# Swapping residues in an antibody against the BAZ1A bromodomain

The starting design is an antibody Fv that finds no convincing resting place on its target, the bromodomain of BAZ1A. All structures and binding outcomes here come from computation, not experiment.

Target: GGVHELSAFEQLVVELVRHDDSWPFLKLVSKIQVPDYYDIIKKPIALNIIREKVNKCEYKLASEFIDDIELMFSNCFEYNPRNTSEAKAGTRLQAFFHIQAQKL

Starting design: VH: QVQLVESGGGVVQPGRSLRLSCAASGFRFSSYGMHWVRQAPGKGLEWVAVIKSSGSNKYYADSVKGRFTISRDNSKNTLFLQMNSLRAEDTAVYYCARDSTGSWAPSDYYYGMDVWGQGTTVTVSS VL: QSVLTQPPSVSAAPGQKVTISCSGSSSNIGNNYVSWYQQLPGTAPKLLIYDNNYRPSGIPDRFSGSKSGTSTTLGITGLQTGDEADYYCNSRDSSGNHVVFGGGTKLTVL

Computed backbone of the complex, before any changes:
């Protein structure tokens, strides 16, 4: 994408990071804290990594950026049962993301 | 059909030991932290211990530290509380409870206890 | 004495509103999320409120939670005789025990 599209991606990532429900997604899940996570989740991703990819212009298409954000949520729902704090936070943050992504 | 069922309570003399069990069903036990909470007759709830989903992180109330050991067997969907050196003040109904703070949360986050068992009674008397 | 302080009892008539307060410190309520539990006579506790002000599925919206500073409040509107129970606030604590409960509040519906 162009300069305006990359600026929009950065602004959207900043809005996600500022959201109260971002806490499960800020950094990659700790293998020490969650030893089996990487046995189950094979494509880990987090907001800090997505933000770095935006800053390095690694997204060529908006769909690639959206796919990484959706992967982040999909990983959360795959690992965490629906009634957990992480899954509930993910549901709320994903709903917020869908609203913000309409502006792209 | 999410269910927790405690067992192993009974009447024991001071200084003796008991081991409580909590059988879990209807959910992925290995994804959740688990607590023991007790309630002495006519009294309020007192948190006893927590074990994180992997079994590696354990925390205890000061009143039981050094005497009680929380453990879990994820392959059998079972939580345990080993209670040694029992005292009269340990007399209570003991509940197991599911912590919906997933193992993914930062170490300082705590959600709460969304599923409780019906309790098992421990009476310590001479 | 409990680390989290609740009034020992409150009462109100059917249909009325009641609030139950819970006071703590920066090591617990001030810097951690709060949950609330209902314990009906002779039963296990039941989660009413998590993350300060959210309700689990199945909890009616006449139950509400709020948090300000080191204090939290459970609100119950449209009181029913079936609400007669003990109510406990609950939080993580970084200064001693990992998790703490308030001393409990007995709600009587008159």
């Amino acid at each position: 994408g162009g300069v305006h599209e990359l600026s929009a991606f950065e602004q959207l990532v900043v809005e996600l990071v500022r959201h109260d429900d971002s806490w499960p997604f800020l950094k990659l899940v700790s293998k020490i804290q969650v030893p089996d996570y990487y046995d189950i989740i094979k494509k880990p991703i987090a907001l800090n990594i997505i933000r770095e990819k935006v800053n390095k212009c690694e997204y060529k298409l908006a769909s690639e950026f959206i796919d990484d954000i959706e992967l982040m949520f999909s990983n959360c729902f795959e690992y965490n049962p629906r009634n957990t704090s992480e899954a509930k936070a993910g549901t709320r943050l994903q709903a917020f993301f869908h609203i913000q992504a309409q502006k792209l | 059909q999410v269910q927790l069922v405690e067992s192993g309570g009974g009447v024991v003399q001071p200084g003796r030991s008991l081991r409580l069990s909590c059988a879990a069903s209807g959910f992925r036990f290995s994804s959740y932290g688990m607590h023991w909470v007790r309630q002495a007759p006519g009294k309020g709830l007192e948190w006893v211990a927590v074990i994180k989903s992997s079994g590696s992180n354990k925390y205890y109330a000061d009143s039981v530290k050094g005497r009680f050991t929380i453990s879990r067997d994820n392959s059998k969907n079972t939580l345990f509380l080993q209670m040694n050196s029992l005292r009269a003040e340990d007399t209570a109904v003991y509940y197991c409870a599911r912590d919906s703070t997933g193992s993914w949360a930062p170490s300082d986050y705590y959600y709460g206890m969304d599923v409780w068992g019906q309790g098992t009674t421990v009476t310590v008397s001479s | 004495q409990s680390v989290l302080t609740q009034p020992p009892s409150v009462s109100a008539a059917p249909g009325q509103k009641v609030t139950i307060s819970c006071s703590g410190s920066s090591s617990n309520i001030g810097n951690n999320y709060v949950s609330w539990y209902q314990q009906l006579p002779g039963t296990a506790p039941k989660l009413l409120i998590y993350d300060n002000n959210y309700r689990p599925s199945g909890i009616p919206d006449r139950f509400s939670g709020s948090k300000s500073g080191t204090s939290t409040t459970l609100g119950i509107t449209g009181l029913q005789t079936g609400d007669e129970a003990d109510y406990y606030c609950n939080s993580r604590d970084s200064s001693g025990n990992h998790v703490v409960f308030g001393g409990g509040t007995k709600l009587t519906v008159l």

Residues are numbered sequentially along each chain, not by an antibody scheme.

## Trial 1: heavy-chain S31R

How does this CDR-H1 swap affect binding?

Result: Neutral; predicted binding stays poor.

A long, positive arginine replaces a small serine, but neither version settles on the target. The starting design remains the running best.

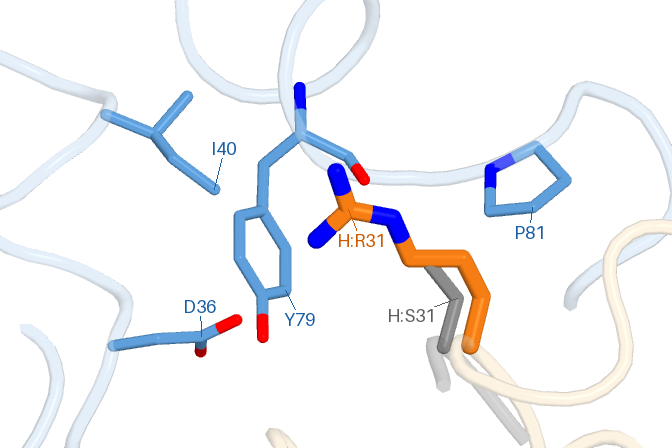
Heavy-chain S31R, old side chain gray and new orange, with target D36, I40, Y79 and P81 in blue. Dashes in these pictures mark polar contacts in a single prediction; the text counts only contacts that most of the models share.

## Trial 2: heavy-chain S103I/W104R

What is the net effect of these CDR-H3 swaps?

Result: No net effect is predicted.

Position 103 turns hydrophobic and 104 trades aromatic rings for a charge. The antibody's placement remains uncertain, and both swaps are dropped.

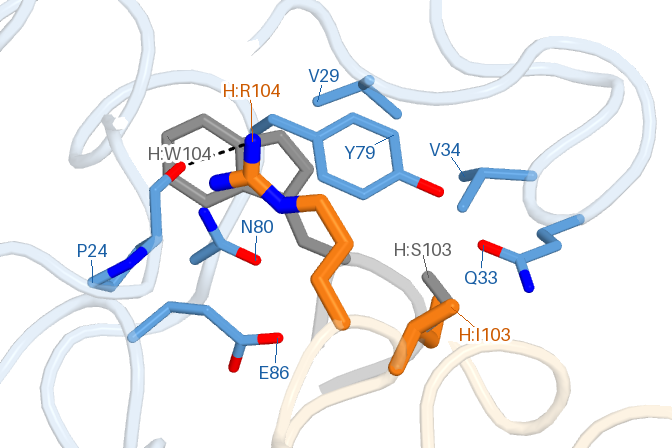
Heavy-chain S103I/W104R with target residues including V34, Y79, N80 and E86.

## Trial 3: heavy-chain S31R and light-chain P56E

Is this variant predicted to bind more strongly?

Result: No, it appears just as poor, although it becomes the running best.

Arginine returns to CDR-H1, and a negative glutamate replaces a rigid proline in CDR-L2. Both carry forward, with no reliable contacts to interpret.

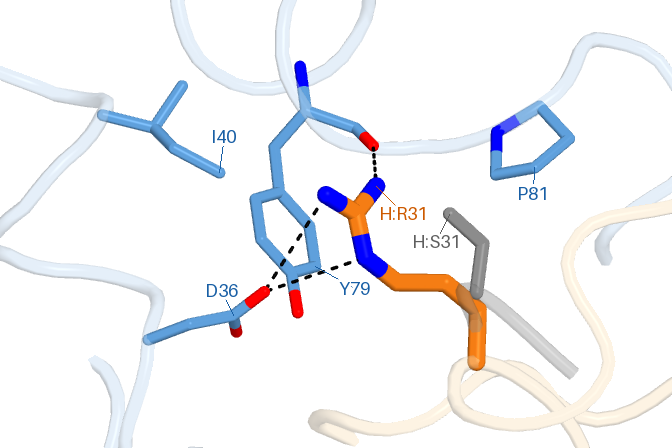
Heavy-chain S31R beside target D36, I40, Y79 and P81.

## Trial 4: heavy-chain R31Y/S100Q/Y109S/Y111Q

Which ranks as the stronger binder, this variant or the running best?

Result: Neither; the predictions look about equivalent.

CDR-H1 gains an aromatic ring, while CDR-H3 loses two and lengthens its polar side chain at 100. No clear binding mode emerges, and nothing is kept.

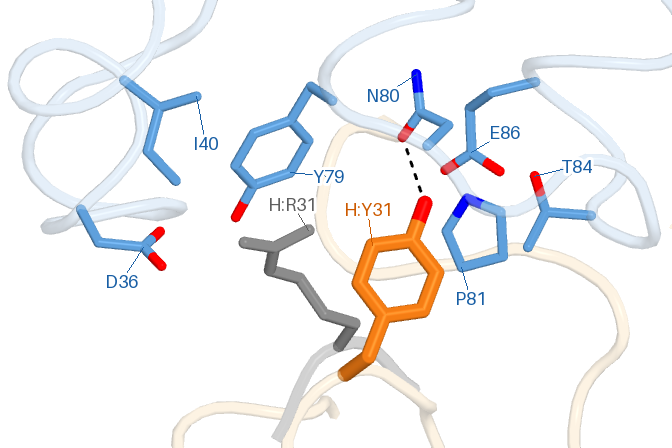
Heavy-chain R31Y with target residues including D36, I40, Y79 and P81.

## Trial 5: heavy-chain R31N/S103N/Y109R

Compare this variant with the running best: which binds more tightly?

Result: Neither; both are modelled as equally poor.

Two neutral amides enter, and a positive charge moves from CDR-H1 to CDR-H3. The antibody still lacks a definite position, so the running best stands.

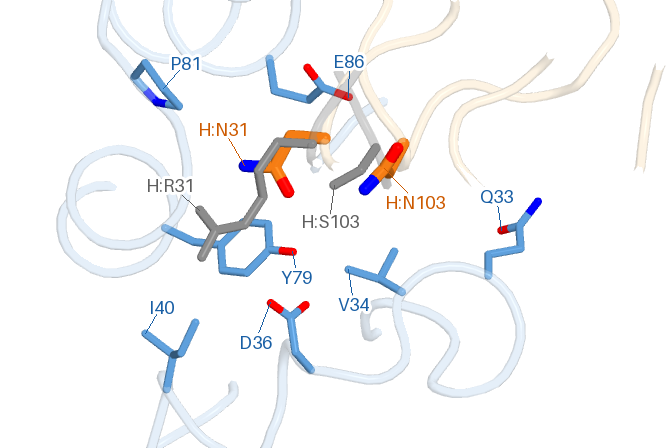
Heavy-chain R31N/S103N with target residues including V34, D36, Y79 and E86.

## Trial 6: heavy-chain R28T/K52R/S103T/W104Y and light-chain N32K

How do these swaps affect binding?

Result: Favourably; predicted binding improves.

The swaps span all three heavy-chain CDRs and CDR-L1, and include a smaller, hydroxyl-bearing aromatic at heavy-chain 104. The placement is too uncertain for contacts to explain the gain, and no swap can be singled out. All five join the running best.

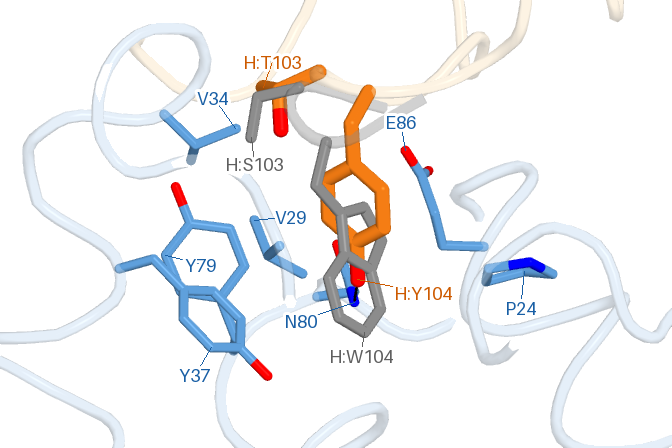
Heavy-chain S103T/W104Y with target residues including V29, V34, Y79 and N80.

## Trial 7: heavy-chain Y104L

What is the net effect of leucine at this CDR-H3 position?

Result: A net loss in predicted binding.

Leucine is hydrophobic but lacks tyrosine's flat ring and hydroxyl. One or both probably matter, though neither model offers dependable contacts. Tyrosine stays.

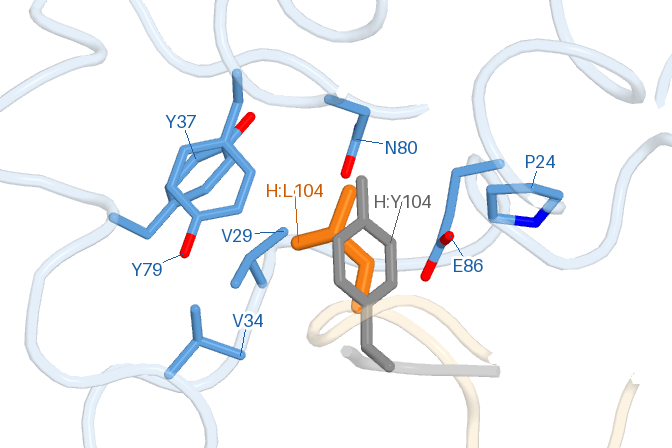
Heavy-chain Y104L with target residues including P24, V29, Y79 and N80.

## Trial 8: heavy-chain R31Y/Y111D

Is this variant expected to bind more strongly?

Result: No, it is predicted to bind more weakly.

CDR-H1 loses a positive charge, and CDR-H3 exchanges a ring for a negative one. Without a trustworthy structure or separate tests, the cause is unresolved. Neither swap is kept.

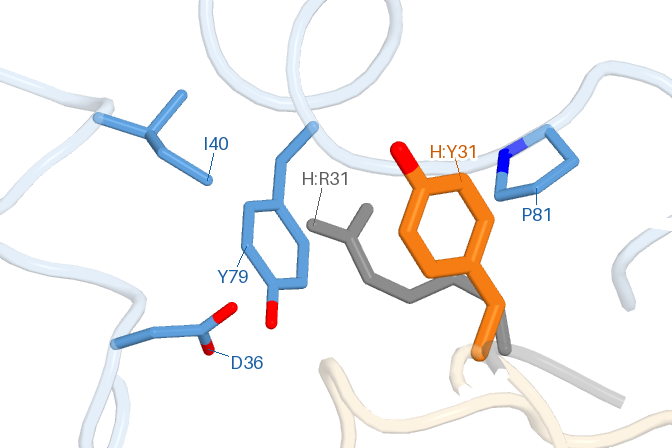
Heavy-chain R31Y beside target D36, I40, Y79 and P81.

## Trial 9: heavy-chain T103S and light-chain S57E

Rank this variant against the running best: which binds more strongly?

Result: The variant is predicted to be far stronger and becomes the running best.

The antibody now takes a defined position. Heavy-chain S103, the original CDR-H3 residue, rests against target V34, and its backbone hydrogen-bonds to target E86. Light-chain E57 in CDR-L2 only grazes target N83 and K88.

Losing threonine's methyl group may let CDR-H3 fit more closely, and glutamate may suit the nearby lysine's charge. Because the swaps arrive together, neither gets sole credit.

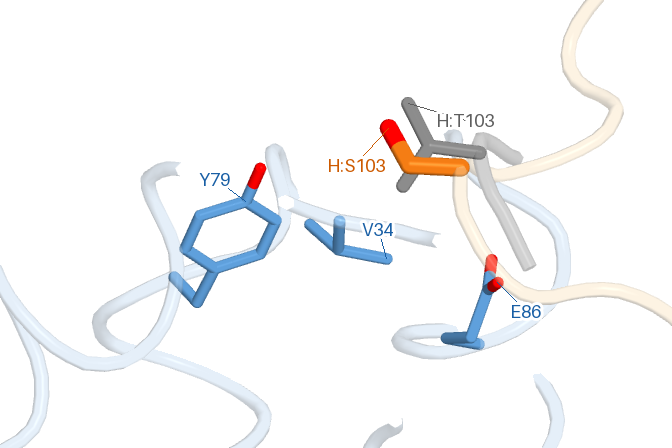
Heavy-chain T103S beside target V34, Y79 and E86.

## Trial 10: heavy-chain S100L

Which binds more tightly, this CDR-H3 variant or the running best?

Result: Probably the running best, according to the prediction, so serine stays.

Serine hydrogen-bonds to the backbone of target N83, whereas leucine can only lean against that residue. The backbone bond to target S85 survives.

Elsewhere, heavy-chain Y111 loses its hydrogen bond and packing with target K88, and heavy-chain Y109 shifts from target S85 to W23. Heavy-chain Y104 and A105 gain contacts with target Y37 and Q33, respectively, which seem not to repay the losses.

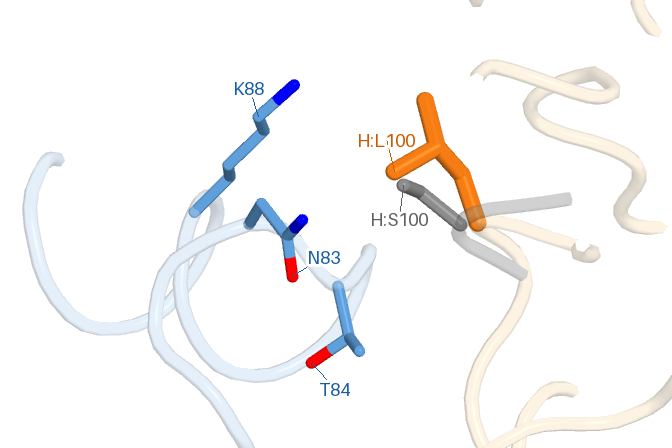
Heavy-chain S100L beside target N83, T84 and K88.

## Trial 11: heavy-chain D108R and light-chain N53K/N97D

How do these charge swaps in CDR-H3, CDR-L2 and CDR-L3 affect binding?

Result: Neutral; computed binding is about the same.

None of these positions touches the target consistently, before or after, which may explain the outcome. Heavy-chain G102, Y109 and Y111 lose contacts with target S85, while the two tyrosines gain others with target W23, N83 and T84. The swaps are dropped.

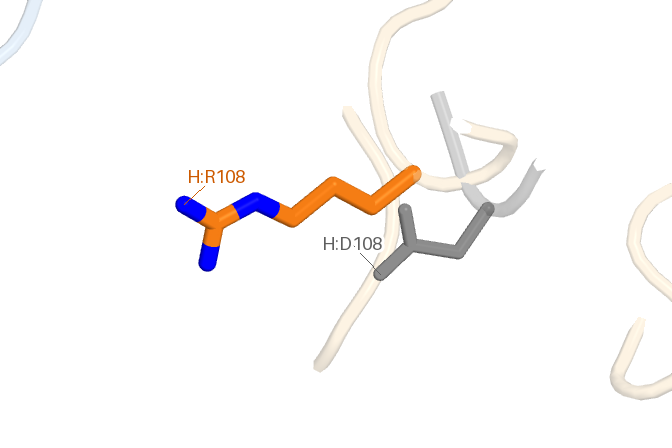
Heavy-chain D108R, with no target residue near enough to draw.

## Trial 12: light-chain N53R

What is the net effect of arginine at this CDR-L2 position?

Result: A net gain in predicted binding.

Asparagine makes no lasting contact, but arginine forms a salt bridge with target D20 and joins the running best. Lysine makes no such bridge in trial 11, so arginine's reach and broad charged tip may matter, although that trial's other swaps blur the comparison.

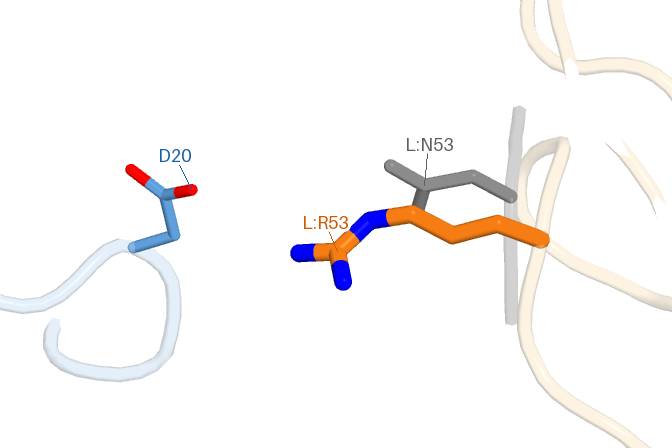
Light-chain N53R beside target D20.

## Trial 13: heavy-chain R31M

Is this CDR-H1 variant predicted to bind more strongly?

Result: No, its modelled binding is weaker.

Arginine forms a salt bridge with target D36, lies against target Y79 and hydrogen-bonds to that tyrosine's backbone. Methionine touches target Y79 and P81 but makes neither polar link, so arginine stays.

These links seem to count only once the antibody is seated, which could explain why serine, tyrosine and asparagine here fare like arginine in trials 1, 4 and 5.

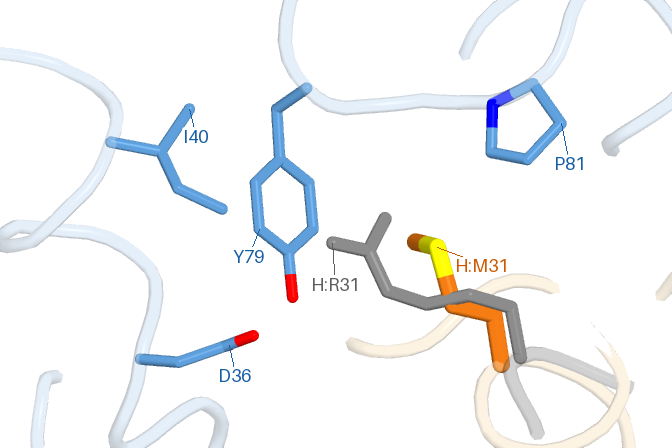
Heavy-chain R31M beside target D36, I40, Y79 and P81.

## Trial 14: heavy-chain R98F/G102K/Y104N

Which ranks higher, this CDR-H3 variant or the running best?

Result: The running best is predicted to bind far more strongly and is retained.

Before the swaps, heavy-chain Y104 nestles among target P24, V29, V34, Y79, N80 and E86, hydrogen-bonding to N80 and, through its backbone, E86. The backbone of heavy-chain G102 bonds to target S85, while heavy-chain R98 just brushes target N83.

Afterwards, the antibody has no reliable placement. Losing the ring is a plausible cause, but replacing the flexible glycine or the arginine at the loop's base could also distort CDR-H3.

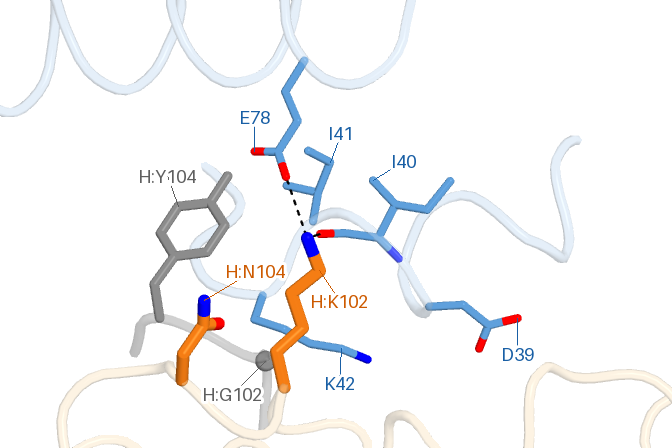
Heavy-chain G102K/Y104N, with the old binder overlaid on the new pose, beside target D39, I40, I41, K42 and E78.

## The overall best design

The trial 12 design is best overall, with far better predicted binding than the start and a moderately confident interface. It carries heavy-chain R28T/S31R/K52R/W104Y and light-chain N32K/N53R/P56E/S57E.

Final design: VH: QVQLVESGGGVVQPGRSLRLSCAASGFTFSRYGMHWVRQAPGKGLEWVAVIRSSGSNKYYADSVKGRFTISRDNSKNTLFLQMNSLRAEDTAVYYCARDSTGSYAPSDYYYGMDVWGQGTTVTVSS VL: QSVLTQPPSVSAAPGQKVTISCSGSSSNIGNKYVSWYQQLPGTAPKLLIYDNRYREEGIPDRFSGSKSGTSTTLGITGLQTGDEADYYCNSRDSSGNHVVFGGGTKLTVL

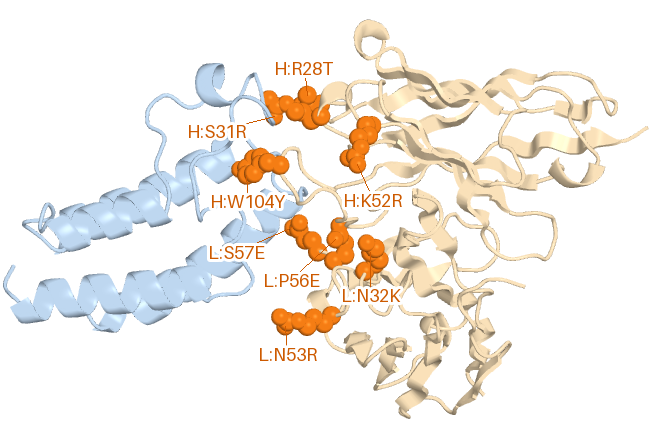
The final complex, target pale blue and binder pale orange, with side chains that differ from the start as orange spheres.

## What this target wants

The predictions favour a CDR-H3 built around heavy-chain Y104, whose ring meets a largely hydrophobic patch while its hydroxyl can bond to target N80. Small neighbours, heavy-chain S100, G102, S103 and A105, hydrogen-bond along target N83, S85 and E86, and heavy-chain A105 and P106 cover target W23.

Around this core, the models favour complementary charges: heavy-chain R31 for target D36, light-chain R53 for target D20 and light-chain E56, never tested alone, for target K88. Heavy-chain Y32, Y109 and Y111 and light-chain Y50 and Y54 add aromatic packing.

The predictions argue against leucine at heavy-chain 104, methionine at heavy-chain 31 and, probably, hydrophobic bulk at heavy-chain 100. Charges that reach no target partner bring no computed benefit.